Biochemist: Our target is a DNA-binding protein from an Acidobacteriota bacterium, and the chain shown may be only one domain of it.
Target sequence: MMLGKDTDTSQDPLSIARIRDLFLHPRPTYMPAAAAEAIGMSVEDVEGWMEVGELEGIVAAGAVVLPWDELVSFAMGFWEQADIEAALGADAADALPELLLLCDLEVRIPRIEVVALERLAARDGKSVDAVLASELRDLVSAQSEWLSRVIPGFEAALAWPY
The binder is a nanobody, numbered here simply along its chain.
Starting binder: QVQLVESGGGSVQAGGSLRLSCAASGKGPKPLLLGWFRQAPGKEREGVAALTTKKLNTYYADSVKGRFTVSLDNAKNTVYLQMNSLKPEDTALYYCAATSAGSSDLLDVNLYDYWGQGTQVTVSA

In silico complex, binder last:
């Protein structure tokens, strides 16, 4: 997230520490209280999401626990990729598949599209990168069958962290 | 702060349809849950429909199941409530709401942190 304004607040020390701990020091499973601490949510909220099935637990040793991949998938619903990578810094390549890492793309497009992207981003409280990435994701998803055949690891990256 | 603005309300005859829209804007944490609520005159605000933003699962009050559909357009940052087969008892002020809290009851009004100003729906017999 290039222009993620309140992003400096999304980079507060606690959020950074949580992201780093979850991605760099994974545990195979998390008890609900540990999951809550890991993602910065109350245990009541975590248990509520588990009850309705939006956060899917498994039974291990007589307890309902959350697998790491389920917890990460859930947290990526509210942690932006740019914030995750900023929190991980140089360690991002050790924690994320290479195909999922943010990279720069230099393009030349008409000024009207640039201005439009800036206004759409401002309207929606998003970075220009986030607005554009959403559209590019739609394009890529529409071609995913072919892309999976020609890009090594493409399908696995799309399914990550599972 | 997340700002929510409803639109699409109006008057319709029983049996008719309306589509409400709720545009989300502003800066803040991404909500995990988007909901529609309504408040008829003299009554408590009640949950109508909810949608989770990650898995896109939907939840409905029993009184609207099969008639109302909630959906999300991520590109427009807009949640919709399609209301079909409207009845006079659907007459109310309809609110859009958002939260990142979880619960076993996703239509609980106390779960939601951010609220729109509401849009009026009036269904005549």
């Amino acid at each position: 997230m290039m222009l993620g304004k309140d992003t400096d607040t999304s980079q507060d020390p606690l959020s950074i520490a949580r992201i780093r701990d979850l991605f760099l020091h994974p545990r195979p499973t998390y008890m609900p209280a540990a999951a809550a601490e890991a993602i910065g949510m109350s245990v009541e909220d975590v248990e509520g999401w588990m009850e309705v099935g939006e956060l899917e637990g498994i039974v291990a040793a007589g307890a309902v626990v959350l697998p790491w991949d389920e917890l990460v998938s859930f947290a990526m619903g509210f942690w932006e990729q740019a914030d995750i990578e900023a929190a991980l810094g140089a360690d991002a390549a050790d924690a994320l598949p290479e195909l999922l890492l943010l990279c720069d793309l230099e393009v030349r497009i008409p000024r009207i599209e640039v201005v439009a992207l800036e206004r759409l981003a401002a309207r929606d409280g998003k970075s220009v990168d986030a607005v554009l990435a959403s559209e590019l994701r739609d394009l890529v998803s529409a071609q995913s069958e072919w892309l999976s055949r020609v890009i090594p690891g493409f399908e696995a990256a799309l399914a990550w962290p599972y | 702060q997340v700002q929510l603005v409803e639109s699409g309300g109006g008057s319709v005859q029983a049996g008719g349809s309306l589509r409400l829209s709720c545009a989300a804007s502003g800066k803040g944490p991404k909500p995990l849950l988007l909901g529609w609520f309504r408040q008829a005159p003299g009554k408590e605000r009640e949950g109508v429909a909810a949608l989770t933003t990650k898995k896109l699962n939907t939840y409905y009050a029993d009184s609207v199941k099969g008639r109302f559909t909630v959906s999300l357009d991520n590109a427009k940052n807009t949640v919709y409530l399609q209301m079909n087969s409207l009845k006079p008892e659907d007459t109310a002020l309809y609110y859009c709401a958002a939260t990142s809290a979880g619960s076993s009851d996703l239509l609980d009004v106390n779960l939601y942190d951010y609220w729109g100003q509401g849009t009026q729906v009036t269904v005549s017999a």
What does the site look like?

Structural biologist: It's a greasy patch with an acidic surround. On the target's helices, Trp49, Val52, Phe74 and Phe78 offer nonpolar surface, while Glu44, Asp45, Glu51 and Glu70 bring negative charge. Glu54 and Glu80 add more from loops. The nanobody meets this with all three of its binding loops, CDR1 to CDR3. Bear in mind that the structures and the changes in binding alike come from a computational model judging predicted interfaces; nothing here is measured.

Biochemist: Take the starting binder as the current lead. Predict the consequence for target engagement of proline in place of Asn57 in CDR2, with arginine in place of Gly102 in CDR3. Asn57 hydrogen-bonds to the target's Glu54, and Gly102 makes a backbone hydrogen bond to its Asp45.

Structural biologist: Probably much weaker engagement, so the lead stays. The model can't place this variant dependably, which leaves no new contacts to read. One likely factor is that proline's side chain can't hydrogen-bond to Glu54 as asparagine's does.

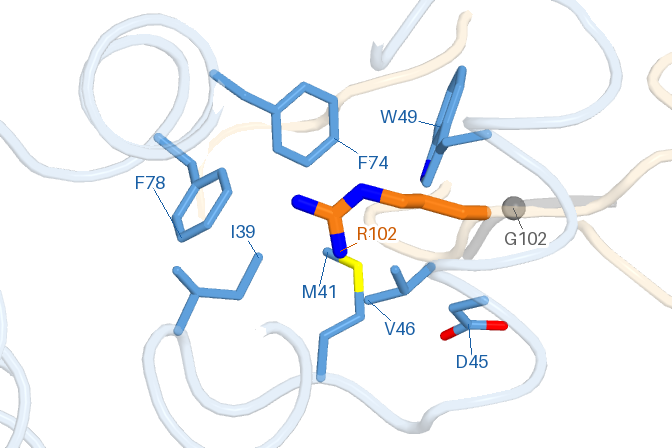
Close-up of arginine (orange) in place of Gly102 (gray), laid onto the earlier design's pose, with target residues Ile39, Met41, Asp45, Val46, Trp49, Phe74 and Phe78 in blue. Dashes in these pictures mark polar contacts in a single prediction; the description keeps to bonds found in a majority of the models.

Biochemist: Next, aspartate in place of Lys27 in CDR1 and tyrosine in place of Thr52 in CDR2. Lys27 packs against the target's Lys5 and Asp6; Thr52 packs against Glu54 and hydrogen-bonds to it. Would you expect these edits to loosen the binder's hold?

Structural biologist: Yes, the predicted hold loosens badly, and the lead is unchanged. Again there is no trustworthy pose. Tyrosine is far bulkier than threonine, which may be a poor fit against Glu54, but the two edits can't be separated.

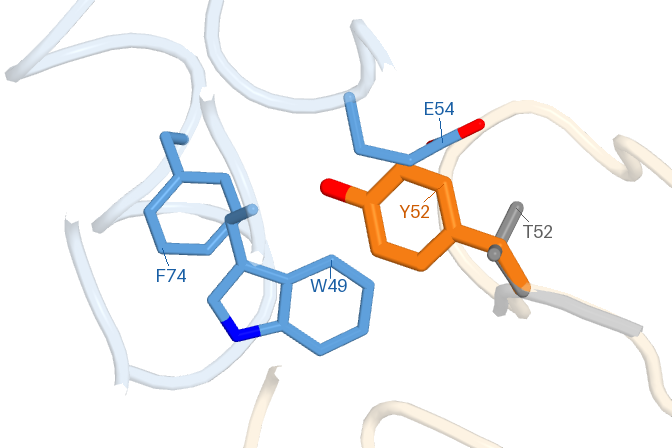
Close-up of tyrosine in place of Thr52, laid onto the earlier design's pose, with target residues Trp49, Glu54 and Phe74.

Biochemist: Now tyrosine in place of Leu32 in CDR1, plus serine in place of Lys54 in CDR2. Leu32 sits on the target's Trp49, Phe74 and Phe78, and Lys54 packs on and hydrogen-bonds to Ser73. Does the binder bind more or less avidly?

Structural biologist: Much less avidly, by the prediction, so neither edit is kept. The placement is too uncertain to give contacts. Serine is much shorter than lysine and uncharged, so it may simply fail to reach Ser73.

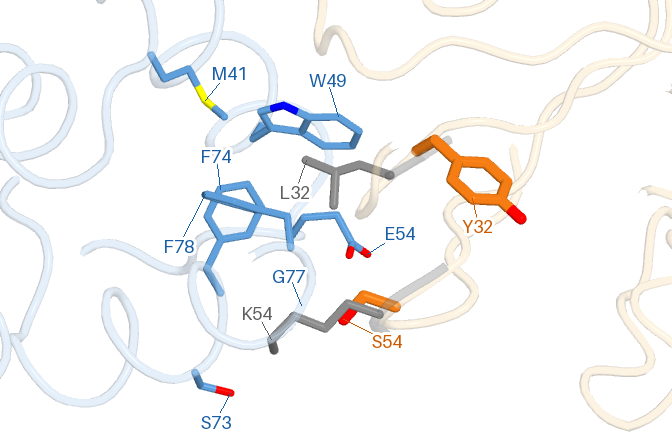
Close-up of tyrosine in place of Leu32 and serine in place of Lys54, with target residues Met41, Trp49, Glu54, Ser73, Phe74, Gly77 and Phe78.

Biochemist: Same CDR2 position, different residue: arginine in place of Lys54, together with lysine in place of Ala101 in CDR3. Ala101 only grazes the target's Asp45 and Trp49. Would that compromise the hold?

Structural biologist: Unlikely; the hold is expected to tighten. This variant becomes the current lead, carrying both edits. Arg54 keeps Ser73, adds a salt bridge to the target's Glu70 and a hydrogen bond to the backbone of Glu54, and packs on Phe74. Lys101 now packs on Asp45. Positive side chains plausibly suit these acidic neighbors, though we can't say which edit matters more.

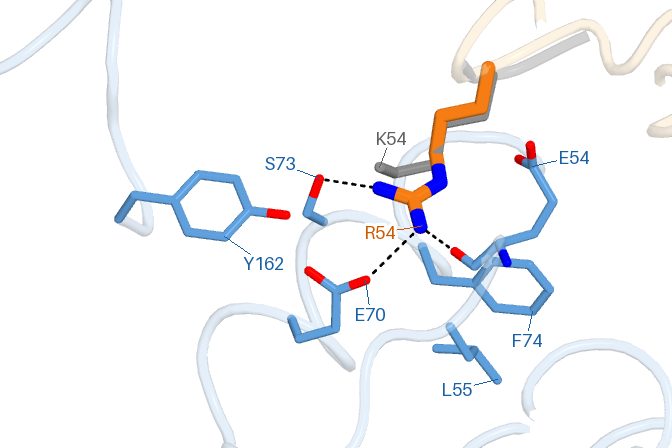
Close-up of arginine in place of Lys54, with target residues Glu54, Leu55, Glu70, Ser73, Phe74 and Tyr162.

Biochemist: From that lead, predict the consequence of methionine in place of Leu33 in CDR1 and arginine in place of Lys101. Leu33 makes only slight contact with the target's Trp49, while Lys101 packs on Asp45.

Structural biologist: Probably weaker engagement, so Leu33 and Lys101 remain. Met33 does pack on Trp49, and the binder's Arg54 gains a salt bridge to the target's Glu54. But Arg101 ends up close to the target's Lys5, and that like-charge pairing may be the cost.

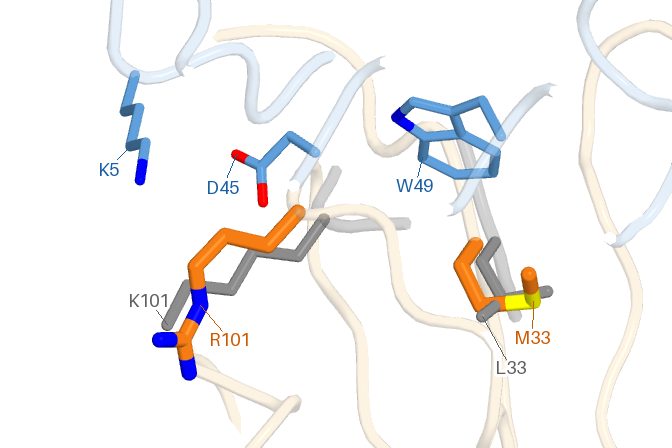
Close-up of arginine in place of Lys101 and methionine in place of Leu33, with target residues Lys5, Asp45 and Trp49.

Biochemist: Further along CDR3, try arginine in place of Ser104 and valine in place of Leu106. The serine packs on the target's Glu51, the leucine on Val52. Would you expect a looser hold?

Structural biologist: Yes, somewhat looser in the model, and the lead stands. Both new residues keep their predecessors' partners, and Leu33 now packs on Trp49. Asn57 loses its hydrogen bond to Glu54, but with gains and losses mixed, the contacts don't settle the cause.

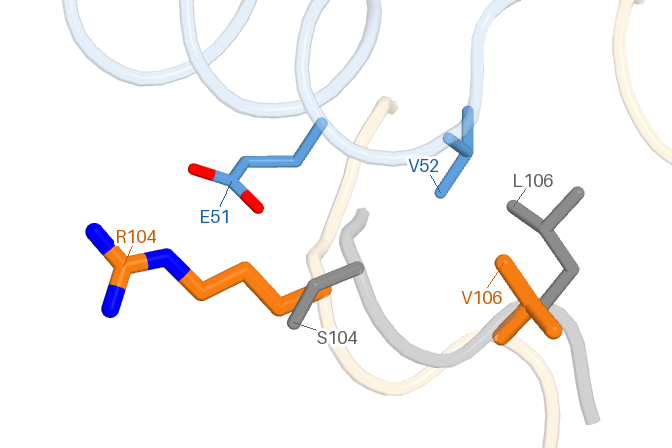
Close-up of arginine in place of Ser104 and valine in place of Leu106, with target residues Glu51 and Val52.

Biochemist: What about glutamate in place of Asn57, with tyrosine in place of Ser103 in CDR3? Asn57 hydrogen-bonds to the target's Glu54; Ser103 lightly brushes Gly48, Trp49 and Val52. More or less avid?

Structural biologist: Far less avid, it is predicted, and both edits are dropped. No reliable pose emerges. Glutamate would set a negative charge near the target's own Glu54, a likely source of repulsion, though tyrosine's bulk could also contribute.

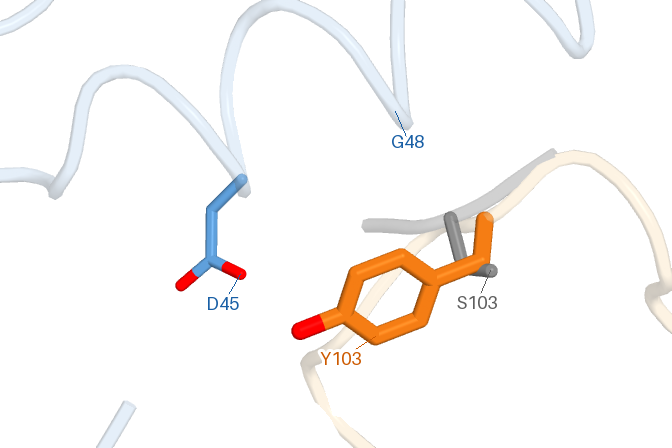
Close-up of tyrosine in place of Ser103, with target residues Asp45 and Gly48.

Biochemist: Two edits at the far end of CDR3: threonine in place of Asp113 and histidine in place of Tyr114. Neither old residue has a steady contact with the target. Would this compromise the hold?

Structural biologist: Unlikely; the model expects a tighter hold, and both edits join the current lead. Thr113 and His114 don't touch the target steadily either. Elsewhere, Ser100 gains a backbone hydrogen bond to the target's Trp49, while Tyr59 loses one to the backbone of Val52. Any benefit is therefore indirect, and the contacts don't explain it.

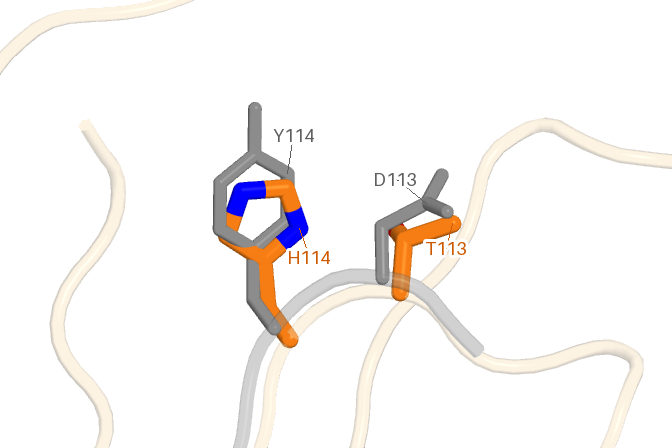
Close-up of threonine in place of Asp113 and histidine in place of Tyr114, with no target residue close enough to be drawn.

Biochemist: Back to Gly102, which still has its backbone hydrogen bond to the target's Asp45. Predict the consequence of arginine there, this time with alanine in place of Ser103, which still only skims Gly48, Trp49 and Val52.

Structural biologist: Probably much weaker engagement; the lead keeps Gly102 and Ser103. The whole pose shifts. Arg102 packs on Gly48, but the bond to Asp45 is gone, as is Asn57's to Glu54. Arginine's size is a reasonable suspect where glycine had no side chain at all.

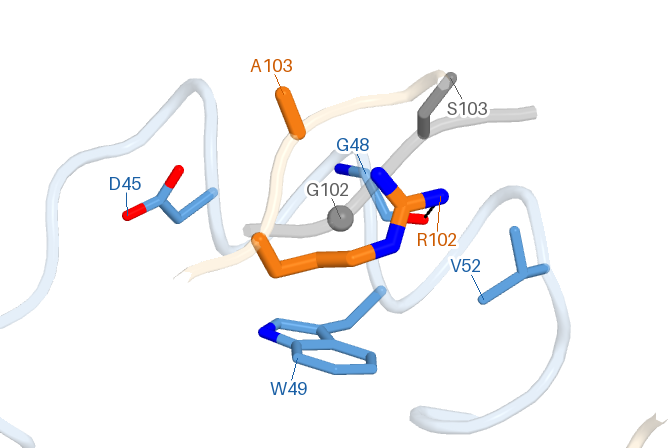
Close-up of arginine in place of Gly102 and alanine in place of Ser103, with target residues Asp45, Gly48, Trp49 and Val52.

Biochemist: Then alanine in place of Gly26 in CDR1, and asparagine in place of Ser103. Gly26 shares a backbone-to-backbone hydrogen bond with the target's Arg123. Would you expect loosening?

Structural biologist: Yes, a large predicted loosening, so neither edit is carried on. Ala26 has no steady contact, and Asn103 just grazes Gly48 and Val52. Gly102 also loses its bond to Asp45, and Lys27 its packing on Gly125. Even alanine's small side chain may be unwelcome at 26, but asparagine came with it.

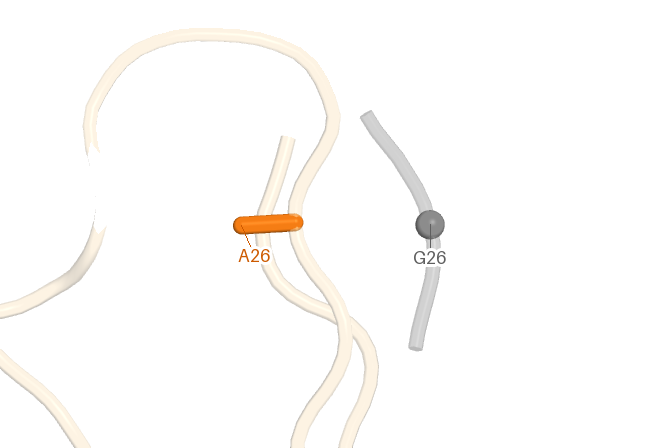
Close-up of alanine in place of Gly26, the old binder laid onto the new pose, with no target residue close enough to be drawn.

Biochemist: Suppose proline replaces Gly26 and methionine replaces Gly102. The old glycines bond through their backbones to the target's Arg123 and Asp45. Is binding more or less avid?

Structural biologist: Much less avid, it seems from the model, and the lead is untouched. Pro26 packs on Lys126, and Met102 covers Asp45, Gly48, Trp49 and Val52. Yet the pose moves, and the hydrogen bonds from Asn57 to Glu54 and from Ser100 to Trp49 disappear. Methionine's added bulk may help force that move.

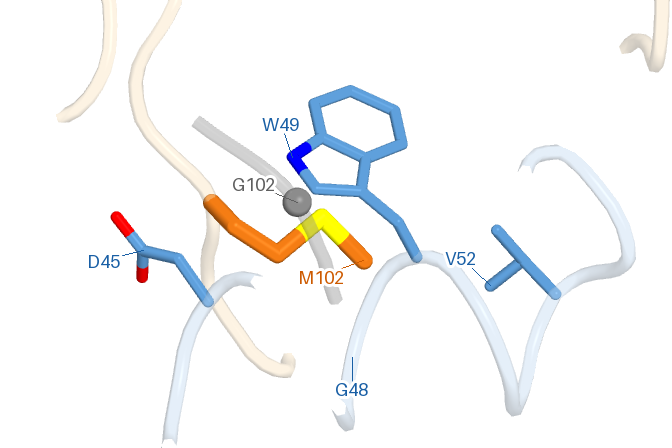
Close-up of methionine in place of Gly102, with target residues Asp45, Gly48, Trp49 and Val52.

Biochemist: A smaller residue, then: serine in place of Gly102, plus arginine in place of Ser103. Gly102 has its backbone bond to Asp45, and Ser103 its faint touch on Gly48, Trp49 and Val52. Is the hold likely compromised?

Structural biologist: Yes, and severely, by the prediction; the lead stays. That's striking, because Ser102 keeps the bond to Asp45 and adds one to the backbone of Gly48, while Arg103 forms salt bridges with Glu44 and Asp45. Asn57 and Ser100 lose their hydrogen bonds, however. Extra local contacts evidently don't guarantee a better predicted interface.

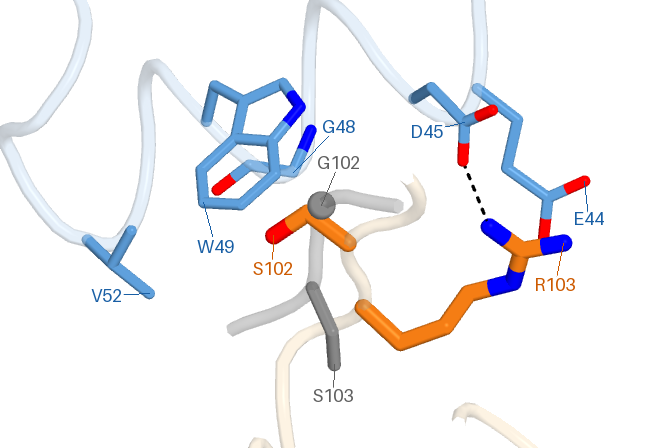
Close-up of serine in place of Gly102 and arginine in place of Ser103, with target residues Glu44, Asp45, Gly48, Trp49 and Val52.

Biochemist: In CDR1, predict the consequence of leucine in place of Lys30 and phenylalanine in place of Leu32. In the lead, Lys30 lightly touches the target's Gly77 and Phe78, and Leu32 packs on Trp49, Phe74 and Phe78.

Structural biologist: Probably far weaker engagement, so Lys30 and Leu32 stay. Phe32 holds all its predecessor's partners and adds Met41, but Leu30 has no steady contact. Gly26 and Lys27 lose their contacts with Arg123 and Gly125. Leucine lacks lysine's positive charge, which may matter beside so acidic a surface.

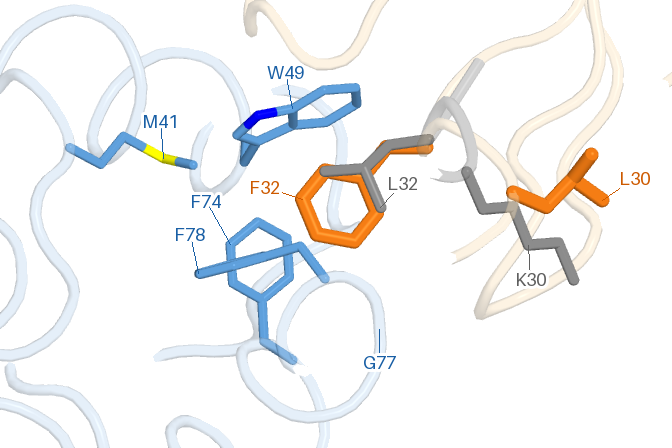
Close-up of phenylalanine in place of Leu32 and leucine in place of Lys30, with target residues Met41, Trp49, Phe74, Gly77 and Phe78.

Biochemist: Now arginine in place of Tyr59, just past CDR2's main contacts, and isoleucine in place of Ser104. Tyr59 barely meets the target's Val52 and Glu54; Ser104 packs on Glu51. Does the hold loosen?

Structural biologist: Yes, the model has it loosening, and both edits are left behind. Arg59 merely grazes Val52, and Ile104 still packs on Glu51. Ser100 loses its backbone bond to Trp49. Isoleucine, like arginine earlier, is larger than Ser104, so size may be the problem there, but that remains a guess.

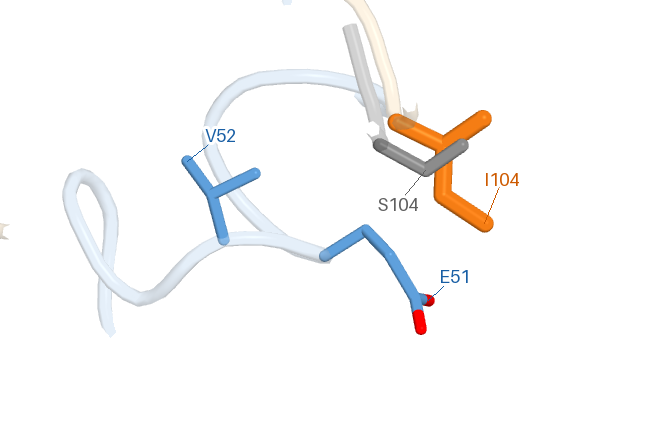
Close-up of isoleucine in place of Ser104, with target residues Glu51 and Val52.

Biochemist: Consider asparagine in place of Ser100 and phenylalanine in place of Tyr112, both in CDR3. Ser100 makes a backbone hydrogen bond to Trp49, and Tyr112 has no steady target contact. More avid or less?

Structural biologist: More avid, the prediction says, so both edits enter the current lead. Asn100 keeps the backbone bond, and Phe112 still touches nothing steadily. The gains are in and beside CDR1: Ser25 packs on the target's Asp124, Gly26 switches its backbone bond from Arg123 to Asp124, and Lys30 hydrogen-bonds to the backbone of Met76. How the edits bring that about isn't clear from the contacts.

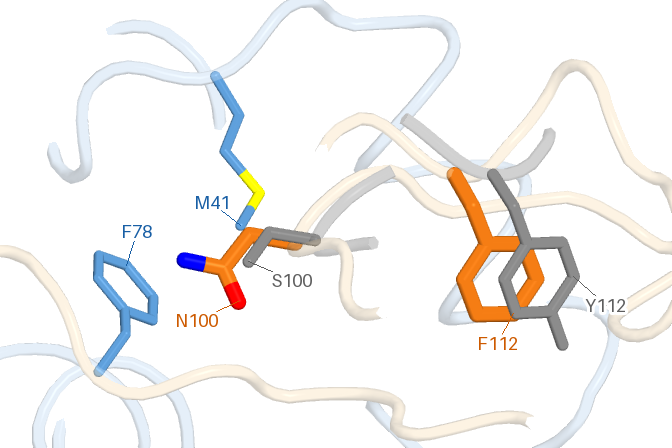
Close-up of asparagine in place of Ser100 and phenylalanine in place of Tyr112, with target residues Met41 and Phe78.

Biochemist: With that lead, would leucine in place of Gly26 and glycine in place of Leu106 compromise the hold? Gly26 now bonds to Asp124, and Leu106 packs on Val52.

Structural biologist: Yes, very likely, with a large predicted loss; the lead is unchanged. The pose shifts, Leu26 scarcely meets Asp124, and Gly106 has no steady contact. Lys30 also loses its bond to Met76. Glycine has no side chain to cover nonpolar Val52, a probable part of the loss.

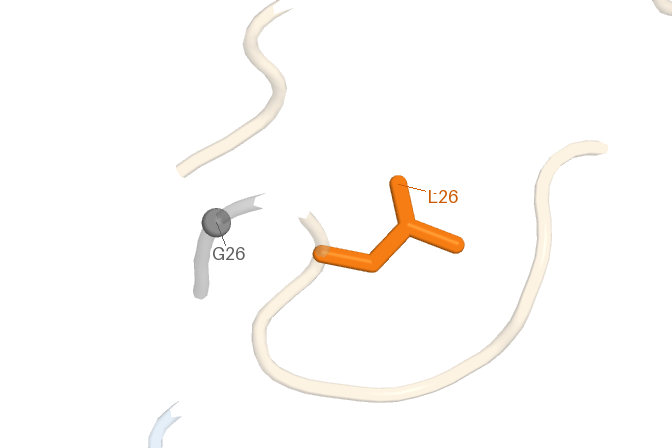
Close-up of leucine in place of Gly26, the old binder laid onto the new pose, with no target residue close enough to be drawn.

Biochemist: Predict the consequence of serine returning in place of Asn100, with glycine in place of Lys101. Asn100 has the backbone bond to Trp49, and Lys101 packs on Asp45.

Structural biologist: Probably weaker engagement, so Asn100 and Lys101 are retained. Ser100 preserves the backbone bond, but Gly101 only brushes Asp45 and Trp49. The pose shifts, and the contacts of Ser25 and Gly26 with Asp124 vanish. Losing lysine's positive charge beside Asp45 is a plausible contributor.

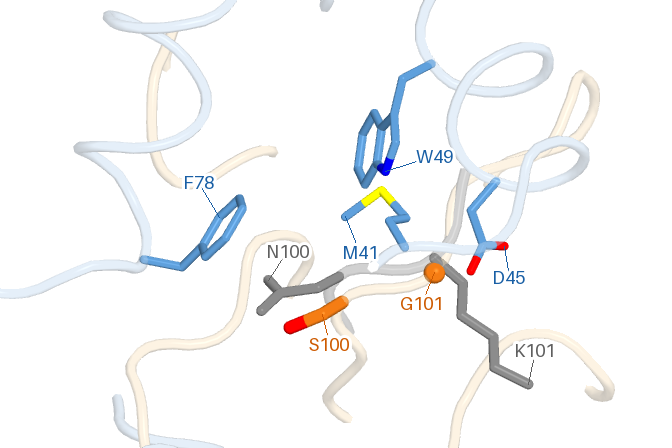
Close-up of serine in place of Asn100 and glycine in place of Lys101, with target residues Met41, Asp45, Trp49 and Phe78.

Biochemist: And serine in place of Leu32, with isoleucine in place of Asn100? Leu32 now packs on Trp49, Phe74, Gly77 and Phe78, and Asn100 still has its backbone bond to Trp49. Would you expect a looser grip?

Structural biologist: Yes, much looser in the model, and neither edit is kept. Ile100 packs on the target's Leu3 and keeps the backbone bond, but Ser32 reaches only Trp49. Serine is small and polar, so it probably fills the greasy patch poorly.

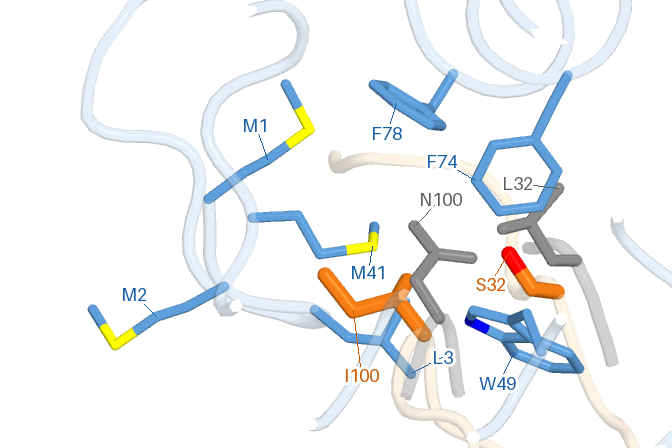
Close-up of serine in place of Leu32 and isoleucine in place of Asn100, with target residues Met1, Met2, Leu3, Met41, Trp49, Phe74 and Phe78.

Biochemist: So which design finishes as the overall best?

Structural biologist: The lead that took in asparagine at 100 and phenylalanine at 112. It also carries arginine at 54, lysine at 101, threonine at 113 and histidine at 114, and it is predicted to bind far better than the starting binder.
Final binder: QVQLVESGGGSVQAGGSLRLSCAASGKGPKPLLLGWFRQAPGKEREGVAALTTRKLNTYYADSVKGRFTVSLDNAKNTVYLQMNSLKPEDTALYYCAATNKGSSDLLDVNLFTHWGQGTQVTVSA

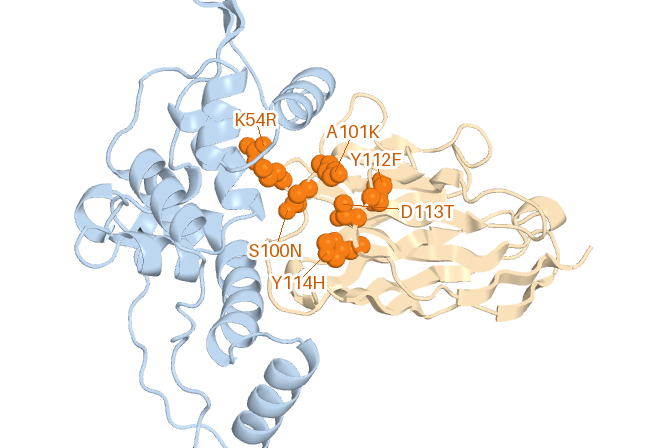
The whole final complex, with the target in pale blue, the binder in pale orange and the side chains that differ from the start as orange spheres.

Biochemist: What does this target want from a binder, then?

Structural biologist: The predictions favor a nonpolar side chain at 32, where leucine covers Trp49, Phe74 and Phe78; tyrosine, phenylalanine and serine all came out far worse. Leucine at 106 does a similar job on Val52. Around that core they favor positive charge facing the acidic residues: arginine at 54, and lysine at 30, 55 and 101. Charge alone isn't enough, since arginine at 101 fared worse, perhaps because of Lys5. Polar Thr52 and Asn57 suit Glu54, and a negative residue at 57 looks unwise.

Biochemist: And the positions to leave alone?

Structural biologist: Glycine at 26 and 102, where every replacement was predicted to be much worse, and the small serines at 103 and 104. The edits at 112, 113 and 114 help only as part of their pairs, with no contact to explain why. In fact, every variant changed two residues at once, so each lesson about a single position is an inference, and whether any of these designs truly binds is still unknown.